A glutamine near the end of a short helix stands at the centre of this site, with an arginine and a threonine on either side and a glutamate one turn away. The target is a helix-hairpin-helix DNA-binding motif class 1 domain-containing protein from unclassified Candidatus Rokubacteria, and the binder is a 125-residue nanobody. None of these nanobodies has been made or tested; their structures and binding are predictions.

Target sequence: MIAVLLTPFPALGAQHSGSHEASASVPAVNINTADVKELMTLSGVGRKVAEKIVEYRQTHGPFKKPEELRKIDGIGAALWERNRDRIVIK

Starting nanobody: QVQLVESGGGSVQAGGSLRLSCVASGDISSIKAVGWFRQAPGKEREGVAALFRSSGNAYYADSVKGRFTVSLDNAKNTVYLQMNSLKPEDTALYYCAARVSTNGYIWDAGGYDYWGQGTQVTVSA

Folding the sequences together gives this model.
């Protein structure tokens, strides 16, 4: 009865359940590869902020952690918190 | 397709000035940034200056900060590199390059899609 209960991976996708608290229907944005248009889909991110994100990664290298987005002028804690579940770096 | 043509290279004594020009033609609306690169004999090509078209912000390698200035004349589709206080170590073949990608490090030559043929700058002691 051991291994069978440990392999209910299809319907039970348990290791993914935590990531769905942020709404599974909202597409992720890779801040290391997204263009300005895609970055602007982030809540509260306009053209000027999106351009700053692109310039930052091109002048400082890729973001190493999603939280580094807060280093961008115009991205405060509230904006970061609204979007954190959508932001990826890989 | 984008074509880039550099001009303005030459020989100058240390402490002198030169202005390089890079004229762009073709489908230039796609260009996101322009970079100046240089390659001295026996050395790897290195980034010198870069200008982002959307912000107008310019960035410089540490070795040229305060001496070099990049600028854009939109009416002429021309990017300039003003080089002041030239040193013998600035001697190199200088390239203008343009990129359409928003990815990759601005100083990585591999991220640039279009290149000029280069113009020689020689600075004598």
């Amino acid at each position: 009865m051991i291994a069978v209960l440990l392999t209910p991976f299809p319907a039970l996708g348990a290791q993914h359940s935590g990531s769905h608290e942020a709404s599974a229907s909202v597409p992720a944005v890779n801040i290391n590869t997204a263009d300005v248009k895609e970055l602007m889909t982030l809540s509260g991110v306009g053209r000027k902020v999106a351009e700053k994100i692109v310039e930052y990664r091109q002048t400082h290298g890729p973001f190493k952690k999603p939280e580094e987005l807060r280093k961008i002028d115009g991205i405060g804690a509230a904006l970061w918190e609204r979007n954190r579940d959508r932001i990826v770096i890989k | 397709q984008v074509q880039l043509v550099e001009s303005g290279g030459g020989s100058v004594q240390a402490g002198g000035s030169l202005r390089l020009s890079c004229v762009a033609s073709g489908d230039i609306s796609s260009i996101k940034a322009v970079g100046w690169f240089r390659q001295a004999p026996g050395k790897e090509r290195e980034g010198v200056a870069a200008l982002f078209r959307s912000s107008g912000n310019a960035y410089y390698a540490d070795s040229v900060k305060g001496r070099f200035t990049v600028s854009l004349d939109n009416a002429k589709n021309t990017v300039y590199l003003q080089m002041n206080s030239l040193k013998p170590e600035d001697t190199a073949l200088y390239y203008c390059a343009a990129r359409v990608s928003t990815n990759g490090y601005i100083w990585d030559a591999g991220g640039y899609d279009y290149w000029g043929q280069g113009t020689q700058v020689t600075v004598s002691a």

Numbering is sequential along each chain and follows no antibody scheme. In the binder's CDR2 loop, Ser55, Asn57 and Tyr59 hydrogen-bond to target Glu55, while Phe52 rests against target Glu55, Gln58 and Thr59. In CDR3, Thr102 and Asn103 hydrogen-bond to target Arg57, the backbones of Gly104 and Ile106 bond to target Gln58, and Tyr105 lies against target Thr59. This design begins as the current lead, and each variant is built on whichever design then holds that place.

Changing Phe52 to Ser, Gly104 to Phe and Ile106 to Tyr appears to compromise predicted binding severely. No reliable docked structure emerges. Serine removes the ring that covers the target helix, and the other substitutions add bulk where the binder's backbone meets target Gln58, so any of them could be responsible.

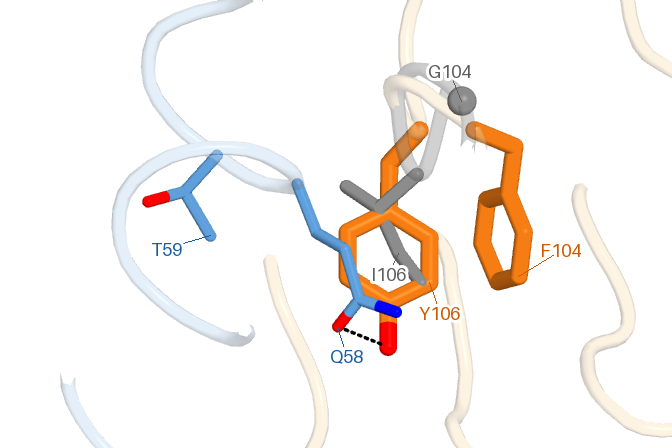
Binder Ile106 to Tyr and Gly104 to Phe, with old side chains gray, new ones orange, and target Gln58 and Thr59 blue. Each close-up shows one of several predicted models, with close polar atoms joined by dashes; some don't hold up in repeat predictions, and the text doesn't count them.

Swapping Ile106 to Arg alone is expected to leave a far weaker binder, again without a dependable placement. Isoleucine pairs backbone to backbone with target Gln58 and packs against both it and target Thr59. A long, charged side chain probably cannot reproduce that compact fit.

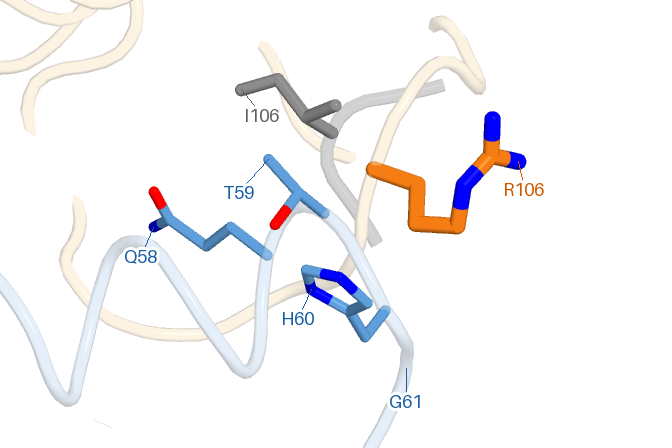
Binder Ile106 to Arg beside target Gln58, Thr59, His60 and Gly61.

The variant with Ser30 to Asn and Val100 to Ser is modelled as an improved binder and becomes the current lead. Neither position has a lasting contact with the target before or after, but the backbone of binder Asn103 gains a hydrogen bond to target Gln58. The benefit may be indirect, through loop shape.

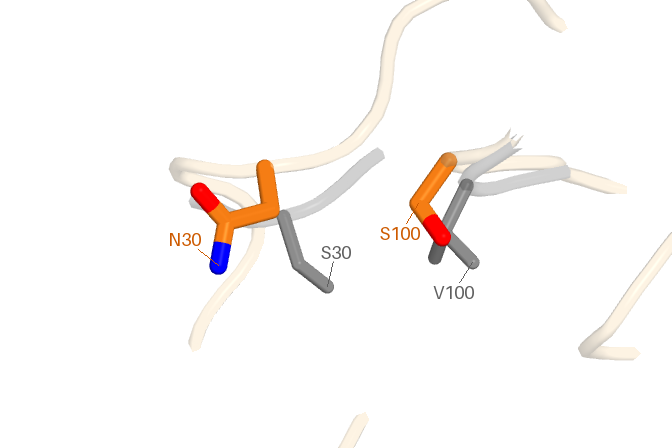
Binder Ser30 to Asn and Val100 to Ser, with no target residue near enough to draw.

The binder bearing Phe52 to Ile, Ser101 to Asn and Tyr105 to Arg is predicted to engage much less tightly than the current lead. Ile52 only grazes target Gln58, and Arg105 trades target Thr59 for His60 and Gly61. Binder positions 101, 103 and 104 lose their backbone bonds to target Gln58, suggesting that CDR3 has been unseated.

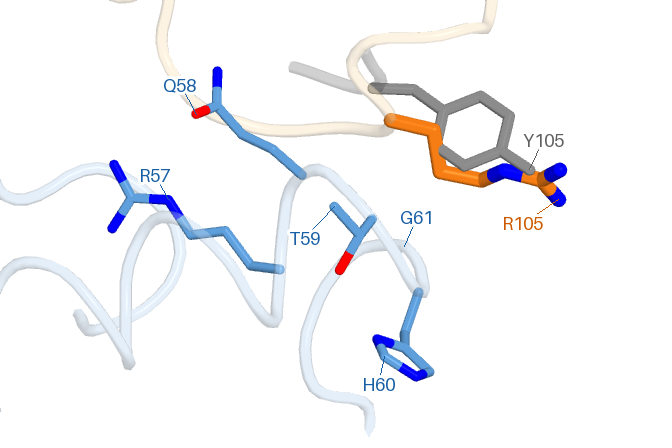
Binder Tyr105 to Arg with the target segment from Arg57 to Gly61.

Combining Phe52 to Gly, Asn57 to Leu and Tyr105 to Arg gives a variant expected to bind far less tightly. Its position on the target is uncertain, but glycine has no side chain to replace the ring, and leucine cannot supply asparagine's hydrogen bond to target Glu55.

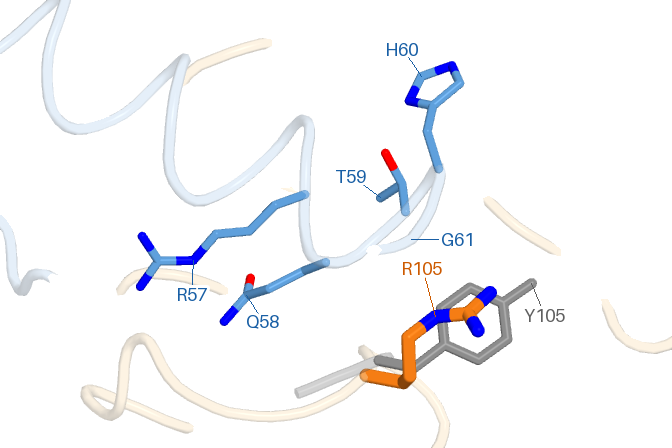
Binder Tyr105 to Arg in this variant, near target Arg57, Gln58, Thr59, His60 and Gly61.

When Phe52 to Arg, Ser55 to Glu and Ile106 to Asn are introduced, predicted binding declines steeply and no credible complex forms. Hydrophobic groups that cover target Gln58 and Thr59 become polar or charged. The new glutamate also replaces a hydrogen-bond partner of target Glu55 with a charge that may repel it.

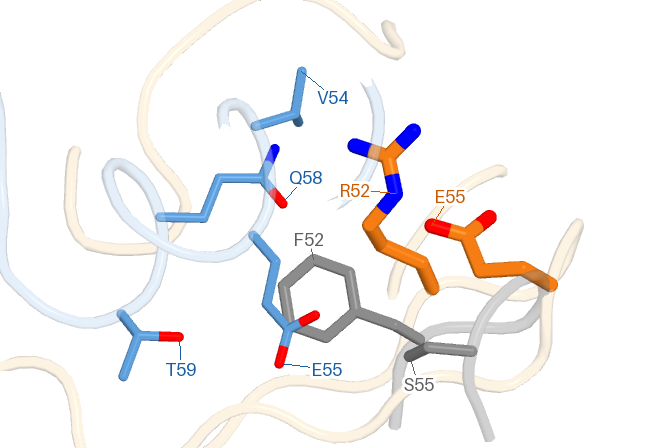
Binder Phe52 to Arg and Ser55 to Glu with target Val54, Glu55, Gln58 and Thr59.

In the predictions, Ser54 to Ala, Ser55 to His and Tyr59 to His together weaken binding. His59 preserves the tyrosine's contacts, and Ala54 settles against target Glu51. His55 bonds to target Glu51 in place of target Glu55, which may be a poor exchange.

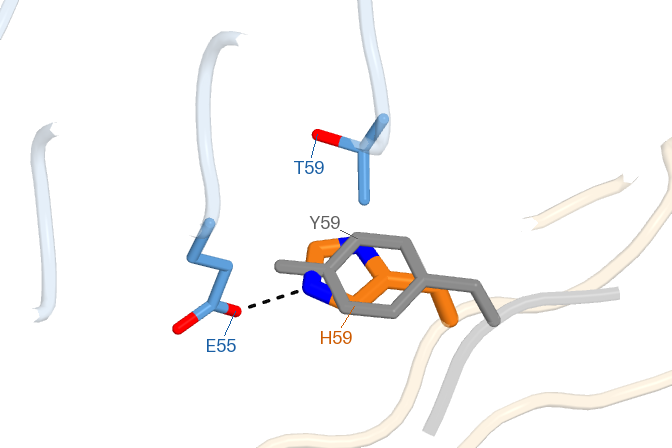
Binder Tyr59 to His beside target Glu55 and Thr59.

Swapping Tyr105 to Leu yields a stronger predicted binder, which becomes the current lead. Leucine lies against target Gly61, where tyrosine touched target Thr59. Binder Arg99 gains a hydrogen bond to target Gln58, while binder Ser101 and Asn103 lose their backbone bonds to it and Asn103 leaves target Thr33. The gain belongs to this one substitution, although the mixed contact changes do not clearly explain it.

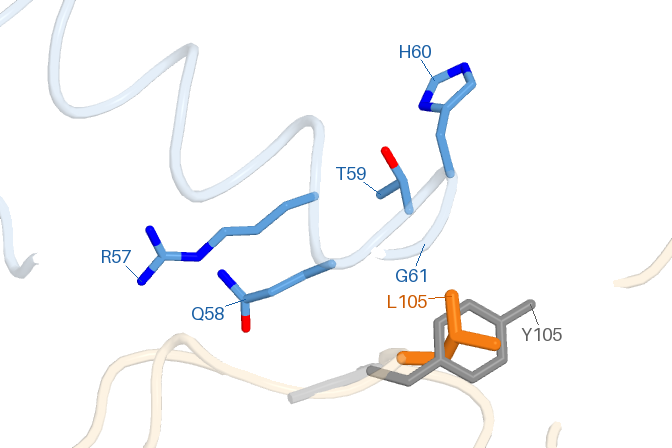
Binder Tyr105 to Leu with target Arg57 through Gly61.

The variant with Ser55 to Tyr, Ser101 to Phe and Leu105 to Ile is modelled as a badly compromised binder with no settled orientation. Large rings replace small serines close to target Glu55 and Gln58, so crowding is plausible. The effect of the subtler change at binder position 105 cannot be separated out.

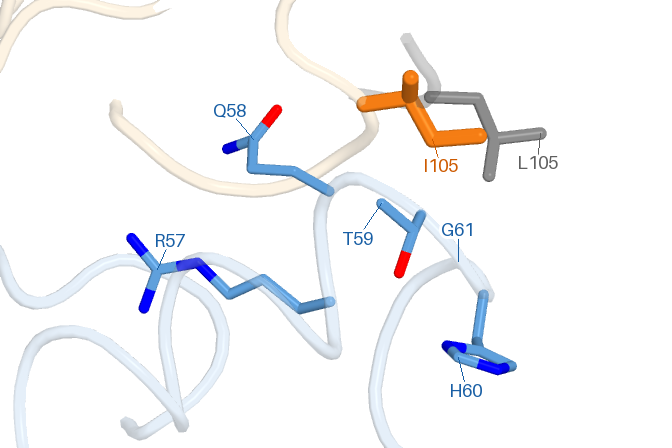
Binder Leu105 to Ile with target Arg57 through Gly61.

The binder bearing Tyr59 to Arg, Asn103 to Arg and Gly104 to Phe is computed to engage far less tightly. Arg59 forms a salt bridge with target Glu55, but neither it nor binder Asn57 now packs against that residue. Arg103 leaves target Arg57 for target Thr33, and phenylalanine may restrict a turn that glycine permits. The new charge pair does not rescue the combination.

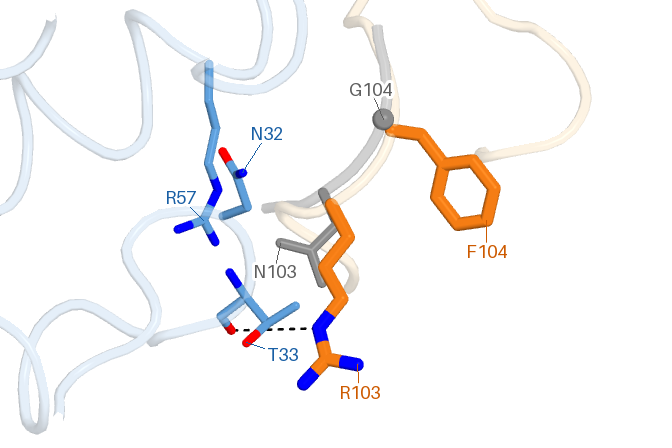
Binder Asn103 to Arg and Gly104 to Phe with target Asn32, Thr33 and Arg57.

With Lys32 to Ile, Arg99 to Ile and Asn103 to Leu, the nanobody is expected to bind more tightly, and all three are carried forward. Both isoleucines merely brush target Gln58, at the cost of Arg99's hydrogen bond, and Leu103 exchanges a bond to target Arg57 for packing on target Thr33. Binder Ser54 now bonds to target Glu51, and the backbones of Ser101 and Thr102 to target Gln58. These gains may outweigh the losses, which include contacts of binder Phe52 with target Thr59 and Leu105 with target Gly61.

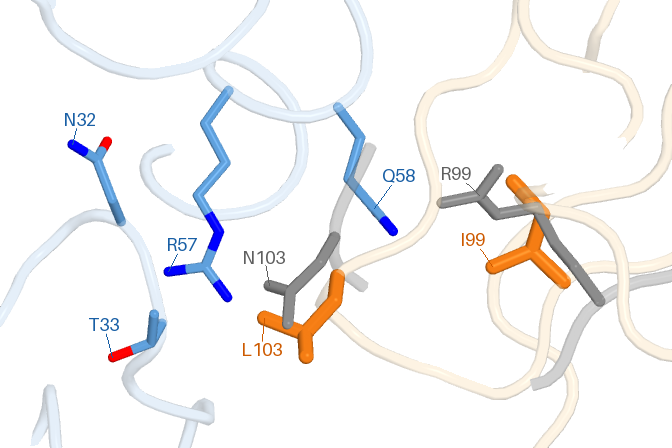
Binder Asn103 to Leu and Arg99 to Ile with target Asn32, Thr33, Arg57 and Gln58.

When Tyr59 to Asn and Gly104 to Glu enter this new lead, predicted binding falls sharply. Asparagine seems too short for the position, losing target Glu55 and scarcely reaching target Thr59. Glu104 keeps its backbone bond to target Gln58, but binder Thr102 loses its own.

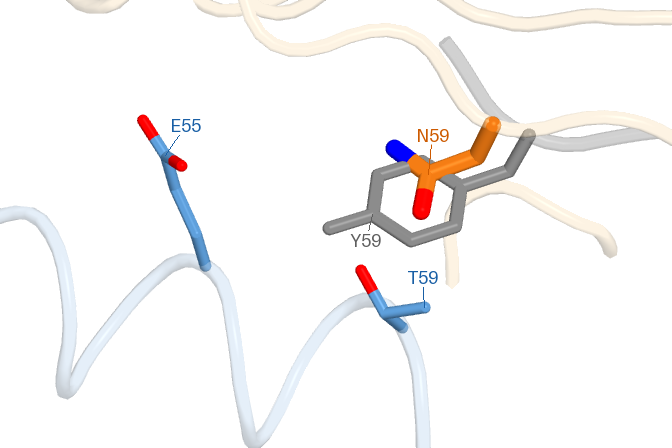
Binder Tyr59 to Asn beside target Glu55 and Thr59.

Changing Leu103 to Asn, Leu105 to Tyr and Ala109 to Pro appears to reduce computed binding. The first two restore the starting residues, along with their hydrogen bond to target Arg57 and packing on target Thr59. The result fits a preference for the leucines, though proline could alter the loop without any steady target contact.

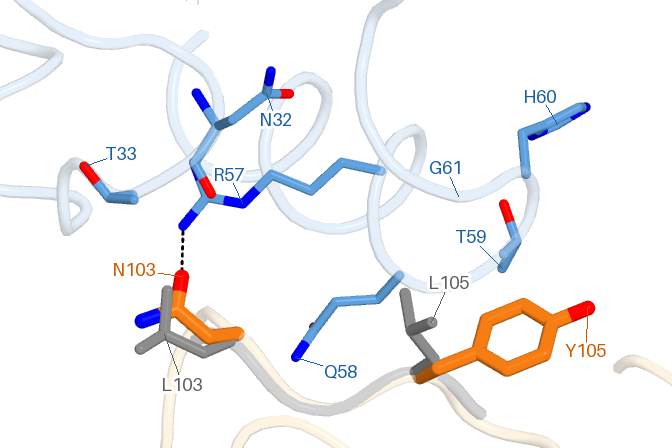
Binder Leu105 to Tyr and Leu103 to Asn with target Asn32, Thr33 and Arg57 through Gly61.

Swapping Ile32 to Tyr, Ser54 to Tyr and Leu105 to Val is predicted to leave a much weaker binder. Tyr54 lies against target Glu51 without serine's hydrogen bond. The shorter Val105 only skims target Gln58, where leucine packs in the current lead, and binder Thr102 loses its backbone bond there. Losses in either loop could contribute.

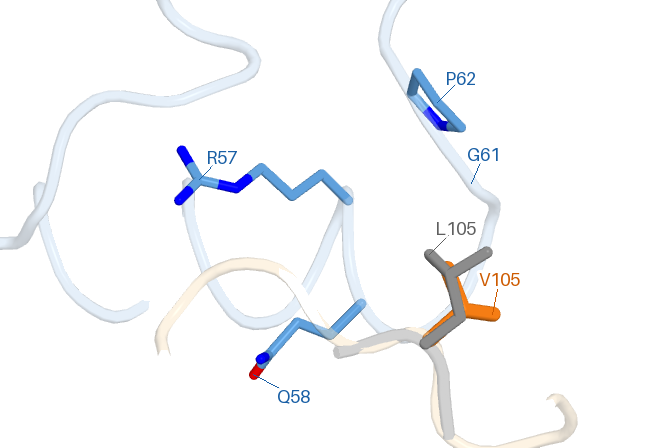
Binder Leu105 to Val with target Arg57, Gln58, Gly61 and Pro62.

The variant with Ser55 to Thr, Ser101 to Ala and Thr102 to Ser is modelled as a far poorer binder. Yet its hydrogen bonds to target Glu55, Arg57 and Gln58 persist, as does packing against target Asp35 and Val54. The contacts do not explain why such conservative substitutions cost so much.

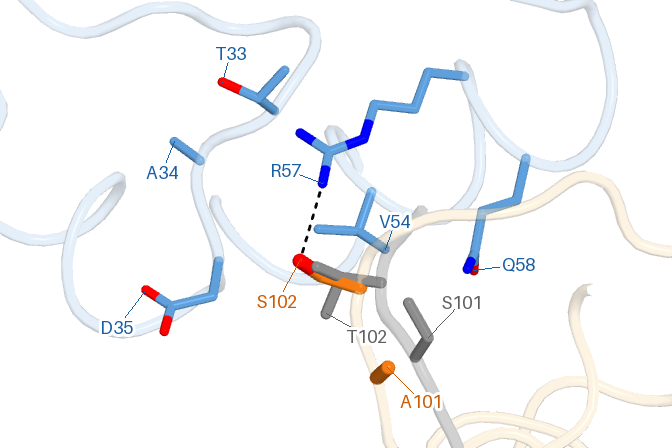
Binder Thr102 to Ser and Ser101 to Ala with target Thr33 through Asp35, Val54, Arg57 and Gln58.

The binder bearing Tyr59 to Asn and Thr102 to Tyr is predicted to engage less tightly than the current lead. Asn59 again loses target Glu55. Tyr102 keeps its backbone bonds and spreads over target Thr33, Ala34 and Asp35, but gives up threonine's packing on target Val54 and side-chain bond to target Arg57. The added surface apparently fails to compensate.

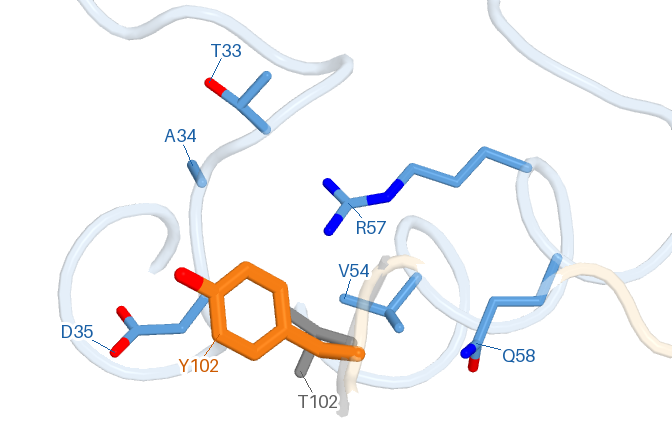
Binder Thr102 to Tyr with target Thr33 through Asp35, Val54, Arg57 and Gln58.

A variant combining Phe52 to Met, Ser55 to Val and Ser101 to Leu is expected to bind far less tightly, and cannot be placed with confidence. Valine lacks the hydroxyl that bonds to target Glu55, methionine may be a poor stand-in for a flat ring, and leucine may crowd target Gln58.

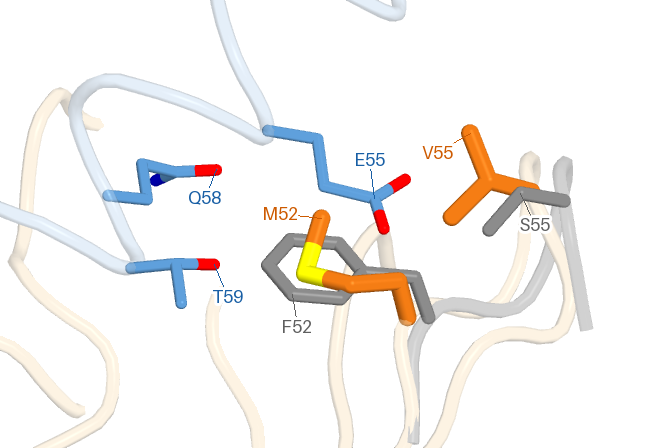
Binder Phe52 to Met and Ser55 to Val, laid onto the earlier design's pose, with target Glu55, Gln58 and Thr59.

When Phe52 to Gln and Leu105 to Phe are introduced, predicted binding drops markedly. Phe105 spans target Gln58 through Gly61, but Gln52 loses target Gln58 while retaining target Glu55. Binder Ser54 also loses its bond to target Glu51, and binder Asn57 its packing on target Glu55. Broader contact from CDR3 seemingly cannot offset a loosened CDR2.

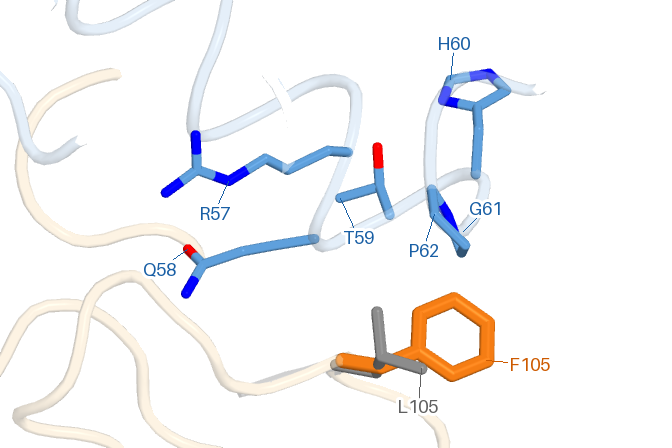
Binder Leu105 to Phe with target Arg57 through Pro62.

The best design overall therefore carries Ser30 to Asn, Lys32 to Ile, Arg99 to Ile, Val100 to Ser, Asn103 to Leu and Tyr105 to Leu. It is predicted to bind far better than the starting nanobody, with a confidently modelled interface.

Final nanobody: QVQLVESGGGSVQAGGSLRLSCVASGDISNIIAVGWFRQAPGKEREGVAALFRSSGNAYYADSVKGRFTVSLDNAKNTVYLQMNSLKPEDTALYYCAAISSTLGLIWDAGGYDYWGQGTQVTVSA

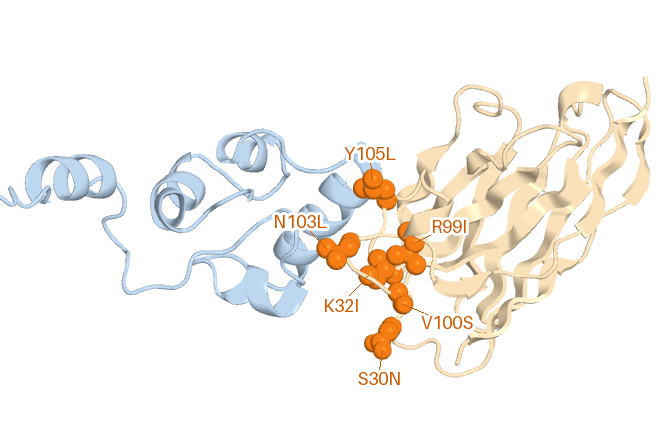
The final complex, with the target pale blue, the binder pale orange, and side chains that differ from the start as orange spheres.

The predictions favor a binder that holds target Glu55 with side chains and target Gln58 with backbone bonds and packing. In CDR2, this means neutral hydrogen-bond donors: Ser55, Asn57 and the long-reaching Tyr59 for target Glu55, and Ser54 for target Glu51. Beside them, the aromatic Phe52 covers the helix. In CDR3, it means small residues at 101 and 104, threonine at 102 against target Val54 and Arg57, and aliphatic side chains at 103, 105 and 106 for target Thr33, Gln58 and Thr59.

Only the preferences for leucine over tyrosine at binder position 105 and isoleucine over arginine at 106 rest on single substitutions; the others are inferred from combinations. With that limit, the predictions argue against removing the binder's ring at 52, shortening its Tyr59, enlarging its residues at 54, 55, 101 or 104, or adding charge to its contact surface.